Nanobody swaps against a Bacilli peptidoglycan recognition family protein

The target was a peptidoglycan recognition family protein from Bacilli, possibly just one domain of it. The site lay on helices in the second half of its sequence and an adjoining loop.

Target: MFEQRGYSTSSGNPRGVVIHDTGNENSTISSEVSYMKQNYSSTRVFVHTFIDNQQIINIADTKYMAEGAGPYANPYFVQFEMPHEYTAASFANQLGNAAYYTAYILKQNNLPVTKGTKDGGGTVWTHAMISNYLGGTDHEDPISYWSTAARKLFGTTYNINNFVELVQAYYNQM

Starting nanobody: QVQLVESGGGLVQAGGSLRLSCAASGSISLWLVTGWYRQAPGKQRELVAAIFHVGGPNYADSVKGRFTLSRDNAKNTVYLQMNSLKPEDTAVYYCNVITNEEYWGQGTQVTVSS

Folding the sequences together gives this model.
Amino acid sequence: MFEQRGYSTSSGNPRGVVIHDTGNENSTISSEVSYMKQNYSSTRVFVHTFIDNQQIINIADTKYMAEGAGPYANPYFVQFEMPHEYTAASFANQLGNAAYYTAYILKQNNLPVTKGTKDGGGTVWTHAMISNYLGGTDHEDPISYWSTAARKLFGTTYNINNFVELVQAYYNQM
Amino acid sequence: QVQLVESGGGLVQAGGSLRLSCAASGSISLWLVTGWYRQAPGKQRELVAAIFHVGGPNYADSVKGRFTLSRDNAKNTVYLQMNSLKPEDTAVYYCNVITNEEYWGQGTQVTVSS
Repeated sequence: MFEQRGYSTSSGNPRGVVIHDTGNENSTISSEVSYMKQNYSSTRVFVHTFIDNQQIINIADTKYMAEGAGPYANPYFVQFEMPHEYTAASFANQLGNAAYYTAYILKQNNLPVTKGTKDGGGTVWTHAMISNYLGGTDHEDPISYWSTAARKLFGTTYNINNFVELVQAYYNQM
Repeated sequence: QVQLVESGGGLVQAGGSLRLSCAASGSISLWLVTGWYRQAPGKQRELVAAIFHVGGPNYADSVKGRFTLSRDNAKNTVYLQMNSLKPEDTAVYYCNVITNEEYWGQGTQVTVSS
């Protein structure tokens, strides 16, 4: 279903991870997976993996690049989507699953845990950071989702620095 | 594996206090979430208080100012200090800890008489 193209890295392996949120209210992980599969022929958009509070669903082989974050990211990164969560437990479980998955991908590819940087280095990126630092796309996810959910459910802020720390914690246990 | 054991529940008159404890067994190197939920008969389980891996404790509106969540890392124990108890606080209280997996305690009954 999804077109299989190799990464543009010298190793042929991904050099990091890009994090998305789906942007839809009240959708399920299965409906988001179905939507992406059904619409790929017209949109040409897909990610490797969807992650909610209960499941990590891989829909495309991470040996090949995805098409979710524009031409300056797609050839280099494993990409996953976070459908929205609405309770303290489900949001926390989702972040744990996402951070664990990110750590797993990085460890499997012999990559360190580092935040993406304006010069293009680093292994952990949000779609928003791709847009703002690399270009070729104009999405700001998951900034609004993370900040809104963390404030509403836990009374705190949540951003990429917090997520990278969580990824590092799981990575160190592997 | 982590096992969570709640204690400290019981019967108390309105206006009284109870301190719930949740002892975690096993080695915990990362506490993603530490918290308490409660479930009254015929109602859905609801969040009472939680600490996320960033920030301080967060409380349901119905318990703000009366309940205090804390954690003793040396003892691997989470506490819920419940003051100014009301009959509406009557419920089974469940400890919740999230690490790389989610854990729940068996529950401890709190009954507040008028």

All structures and binding outcomes here came from computation, and none was measured. Numbering is sequential along each chain, and every swap is in the binder. Each mutant was built from and compared with the best design so far, called the reference. The first reference was the starting nanobody, which had no reliable modelled pose.

Introducing F52L/V54F into CDR2 greatly raised the predicted affinity. A defined pose appeared, with L52 against target F154 and Y158, and F54 across target E165, L166 and A169. A phenyl ring can cover more of a helix face than valine, which may have helped, though this mutant could not separate the swaps. It became the reference.

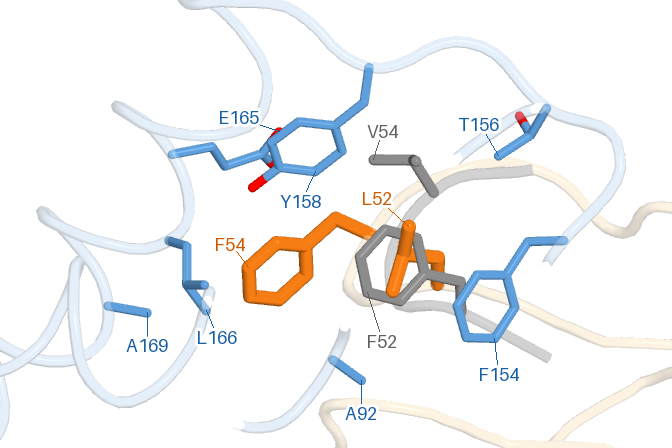
F52L/V54F near target F154, Y158, E165, L166 and A169, with old side chains gray, new ones orange and target residues blue. Dashes in these pictures mark polar contacts in a single prediction; only those that persist from model to model count as bonds in the text.

L52I/F54N/I98V left the binder a much weaker predicted binder. No dependable pose remained, and the mutant was dropped. It altered both CDR2 contacts just described, plus I98 in CDR3, which had touched target A89. Replacing a ring with a small polar amide looked costly, but any of the three could have contributed.

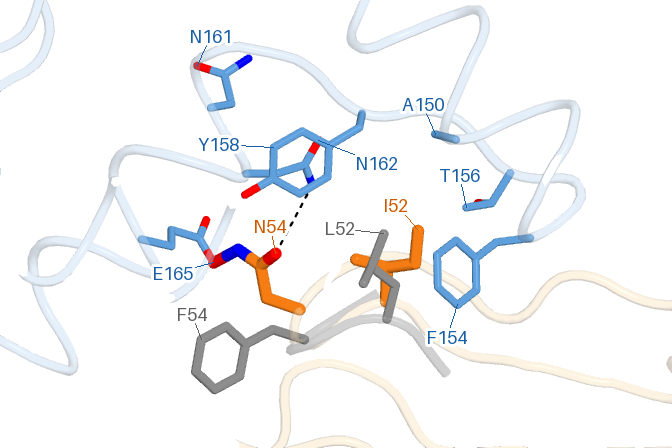
L52I/F54N near target F154, Y158, N162 and E165.

L30V/L52S was flagged for a large predicted affinity loss. L30 in CDR1 had rested on target L166 and Y170, and L52 on target F154 and Y158. Both side chains shrank, and serine offers aromatic rings little greasy surface, which might explain why the pose became uncertain. The reference stayed.

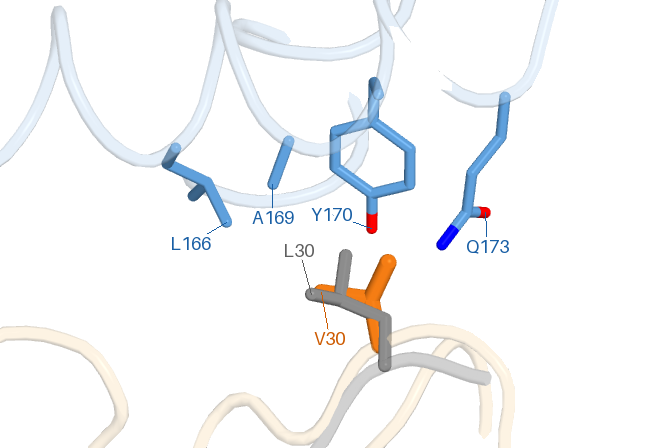
L30V near target L166, A169, Y170 and Q173.

After L30K/N58D, the computed affinity was far lower. Charges replaced L30, on target L166 and Y170, and N58 in CDR2, on target G155. Burying an unpaired charge is expensive, but without a trustworthy pose neither swap could be singled out. Both were discarded.

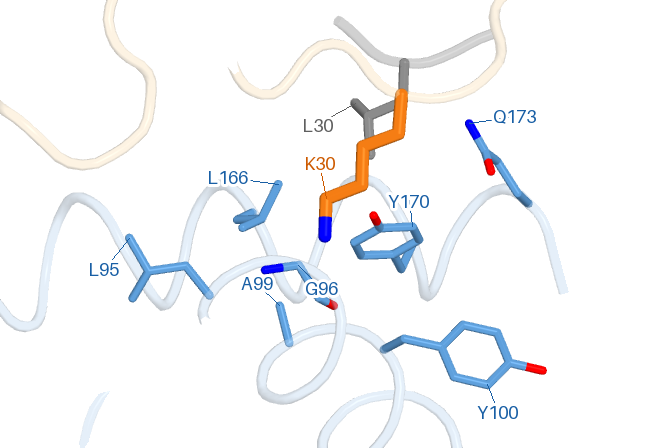
L30K, laid onto the earlier design's pose, near target L166, Y170 and Q173.

With N100G in CDR3, modelled binding rose. N100 had made no consistent contact, whereas the G100 backbone hydrogen-bonded to target N93. Glycine probably let the loop bend or approach more closely. The binder's L30, H53 and I98 also picked up target A169, N162 and A92, respectively. This became the reference.

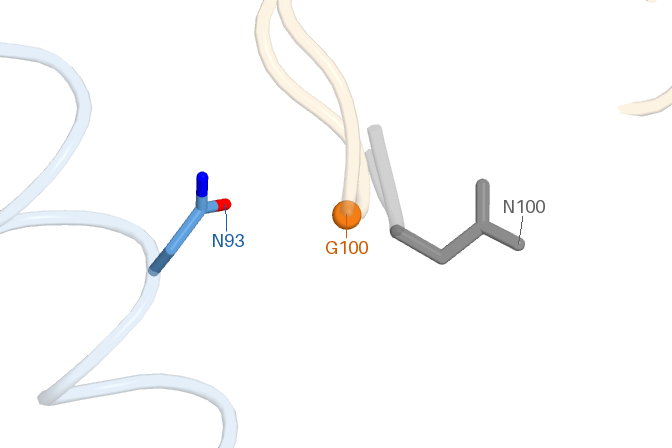
N100G beside target N93.

Introducing L52F/H53R/F54V sharply lowered the predicted affinity. Two swaps restored the starting residues, and the third removed a histidine that had hydrogen-bonded to target Y158 and touched target N162 and L166. As at the start, the F52 and V54 pairing gave no convincing pose. The reference was retained.

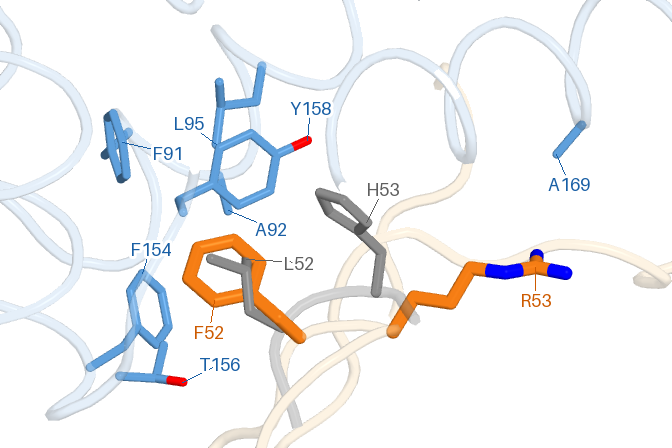
L52F/H53R near target L95, F154, T156 and Y158.

N58G made for a stronger predicted binder. N58 had leaned on target G155 and T156, while glycine only grazed that loop. However, the binder's Y59 now formed a backbone-to-backbone hydrogen bond with target G155, suggesting that removing the side chain let the main chains meet. H53 also reached target L95, although the three packing contacts gained with N100G disappeared. The swap was carried forward.

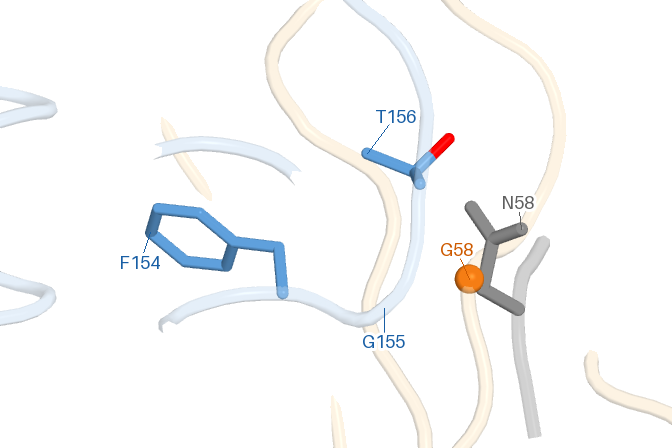
N58G beside target F154, G155 and T156.

L52F alone came out as roughly neutral for predicted affinity. The ring kept leucine's contacts with target F154 and Y158 and added target F91, L95, A150 and T156. Meanwhile, the binder's H53 lost its hold on target L95 and Y158, perhaps cancelling the gain. L52 stayed, but the tolerance of F52 pointed to position 54 as the likelier source of the first improvement.

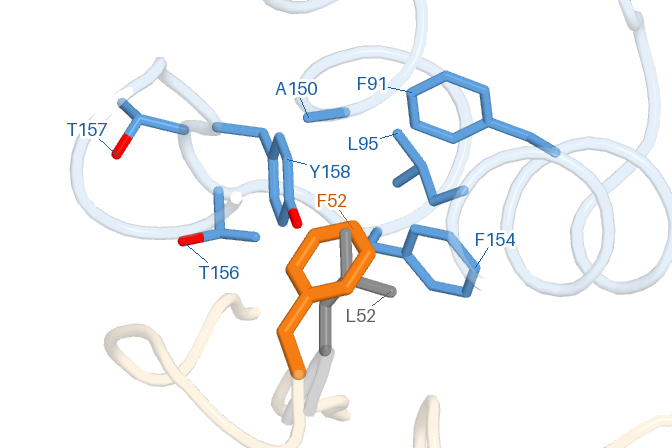
L52F among target F91, L95, A150, F154 and Y158.

After W31F/T99L, the expected affinity was lower. Neither position, in CDR1 and CDR3 respectively, touched the target consistently before or after. Elsewhere, I98 gained target A92 and H53 lost target L95, which hardly explained the result. An effect on loop shape was possible. Neither swap was kept.

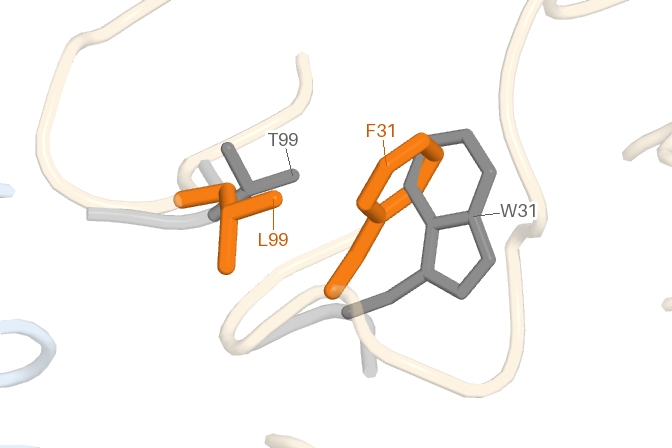
W31F/T99L, with no target residue close enough to draw.

With L30R/H53R/G56T, binding rose in the model. Both arginines made only glancing contact, R30 with target Y170 and Q173 and R53 with target L166, giving up their predecessors' closer contacts. In exchange, position 56 went from brushing target T156 to hydrogen-bonding it through the backbone. The F54 backbone bonded to target N162, and the binder's V33 and A50 settled on target A92 and F154. CDR2 seemed better seated, though no single swap could take the credit. All three entered the reference.

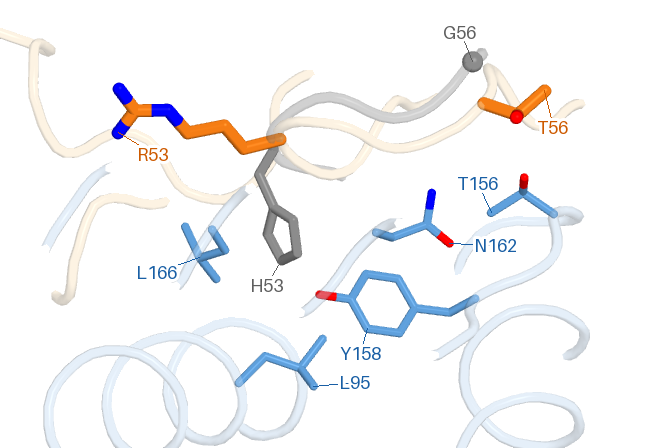
H53R/G56T near target T156, Y158, N162 and L166.

Introducing L32G into CDR1 greatly reduced the predicted affinity. L32 had bridged target A92, G96 and L166, and glycine made no lasting contact. Target residues as small as alanine and glycine leave room that a leucine can fill, so the swap probably opened a cavity. New contacts from the binder's L52 and R53 did not compensate, and L32 stayed.

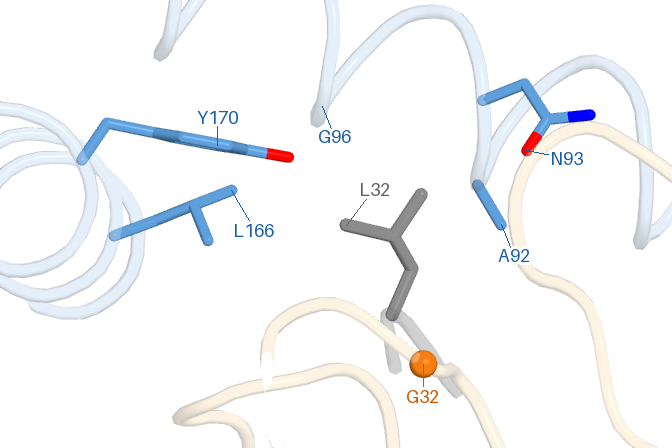
L32G near target A92, G96 and L166.

R30H left an about equally good binder, by prediction. Arginine had only skimmed target Y170 and Q173, and histidine held no regular contact, so there was apparently little to lose at this edge. The reference kept R30.

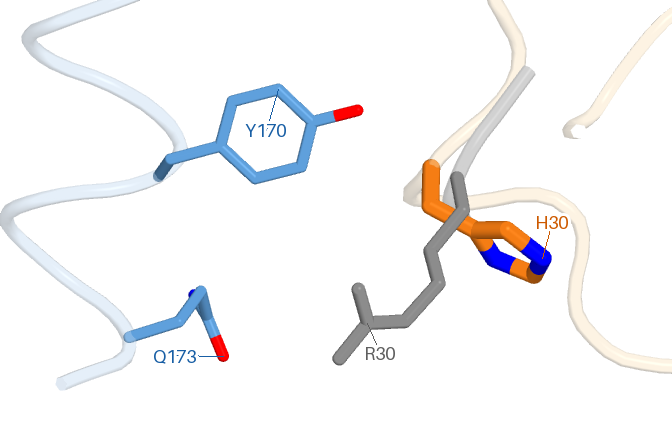
R30H near target Y170 and Q173.

R53D was flagged for a predicted affinity loss. Aspartate sat closer against target L166 than arginine had, and the binder's R30 gained contacts, including a hydrogen bond to target Q173. But L32 lost target L166, V33 lost target A92, and the Y59 bond to target G155 disappeared. A carboxylate against a hydrophobic side chain may have unsettled these more useful contacts. R53 was retained.

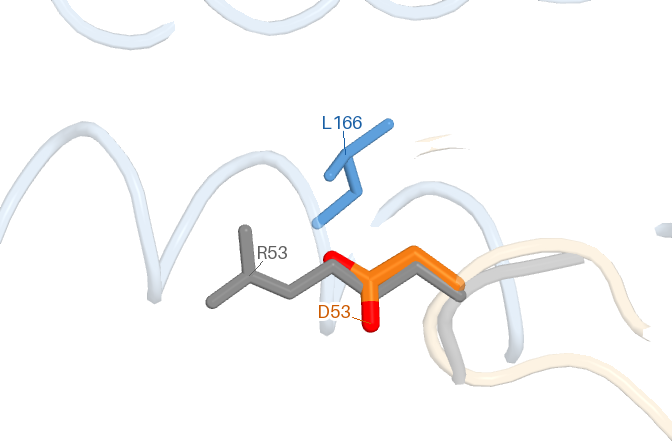
R53D beside target L166.

After I98V, the computed affinity was about the same. Valine still reached target A89, so the extra carbon seemed dispensable. The binder's L52 gained target A92 and L95, while Y59 lost its bond to target G155. The reference was unchanged.

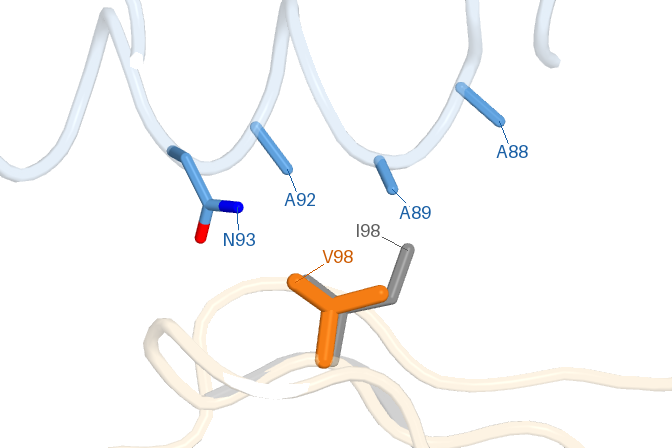
I98V near target A88, A89, A92 and N93.

With L32F/L52N, modelled binding dropped steeply. No credible pose was found. Phenylalanine may have been too bulky for leucine's place between target A92, G96 and L166, or asparagine too polar for target F154 and Y158. The pair was set aside.

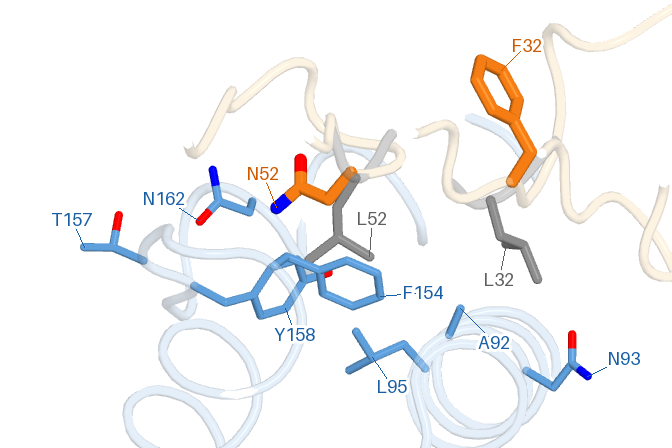
L32F/L52N, laid onto the earlier design's pose, near target A92, L95, F154 and Y158.

Introducing L32S/F54V/G100N lowered the predicted affinity by a wide margin. It shrank the hydrophobic side chains facing target A92 and L166 and removed the glycine bonded to target N93. The pose was again unresolved. This agreed with the earlier single swaps at 32 and 100, without showing how the loss was shared, and the reference stood.

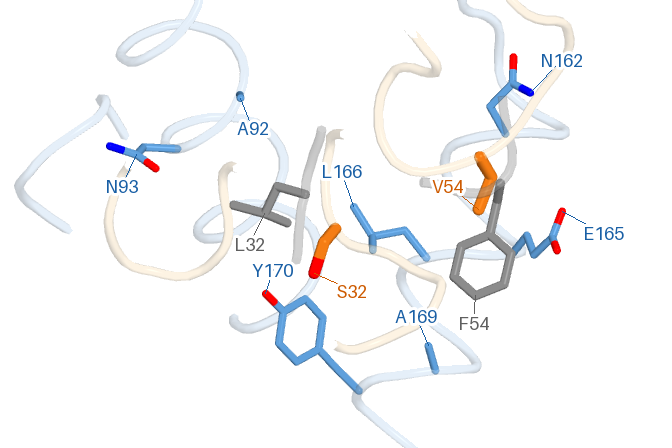
L32S/F54V near target A92, N162, E165, L166 and A169.

The best design overall was therefore the reference established by L30R/H53R/G56T. It carried L30R/F52L/H53R/V54F/G56T/N58G/N100G relative to the start, with a confident modelled interface and far better predicted binding.

Final nanobody: QVQLVESGGGLVQAGGSLRLSCAASGSISRWLVTGWYRQAPGKQRELVAAILRFGTPGYADSVKGRFTLSRDNAKNTVYLQMNSLKPEDTAVYYCNVITGEEYWGQGTQVTVSS

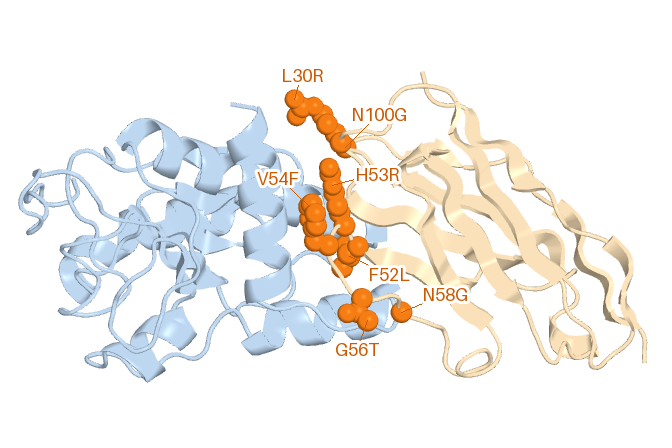
The final complex, with the target pale blue, the binder pale orange and side chains differing from the start as orange spheres.

Overall, the predictions favored hydrophobic packing supported by backbone hydrogen bonds. They wanted binder L32 between target A92, G96 and L166, leucine or phenylalanine at 52 against target F154 and Y158, and F54 over target E165, L166 and A169, although 54 was never swapped alone. The binder's V33, A50 and framework L47 completed the cover on target F154, and isoleucine or valine at 98 served for target A89.

Glycine was preferred to asparagine at binder positions 58 and 100, apparently making room for backbone bonds from Y59 to target G155 and from G100 to target N93. The F54 and T56 backbones added bonds to target N162 and T156. Position 30 accepted arginine or histidine about equally. The predictions argued against emptying position 32, placing aspartate at 53 or introducing W31F/T99L together and, on evidence from combined swaps only, against small or polar side chains at 52 and 54.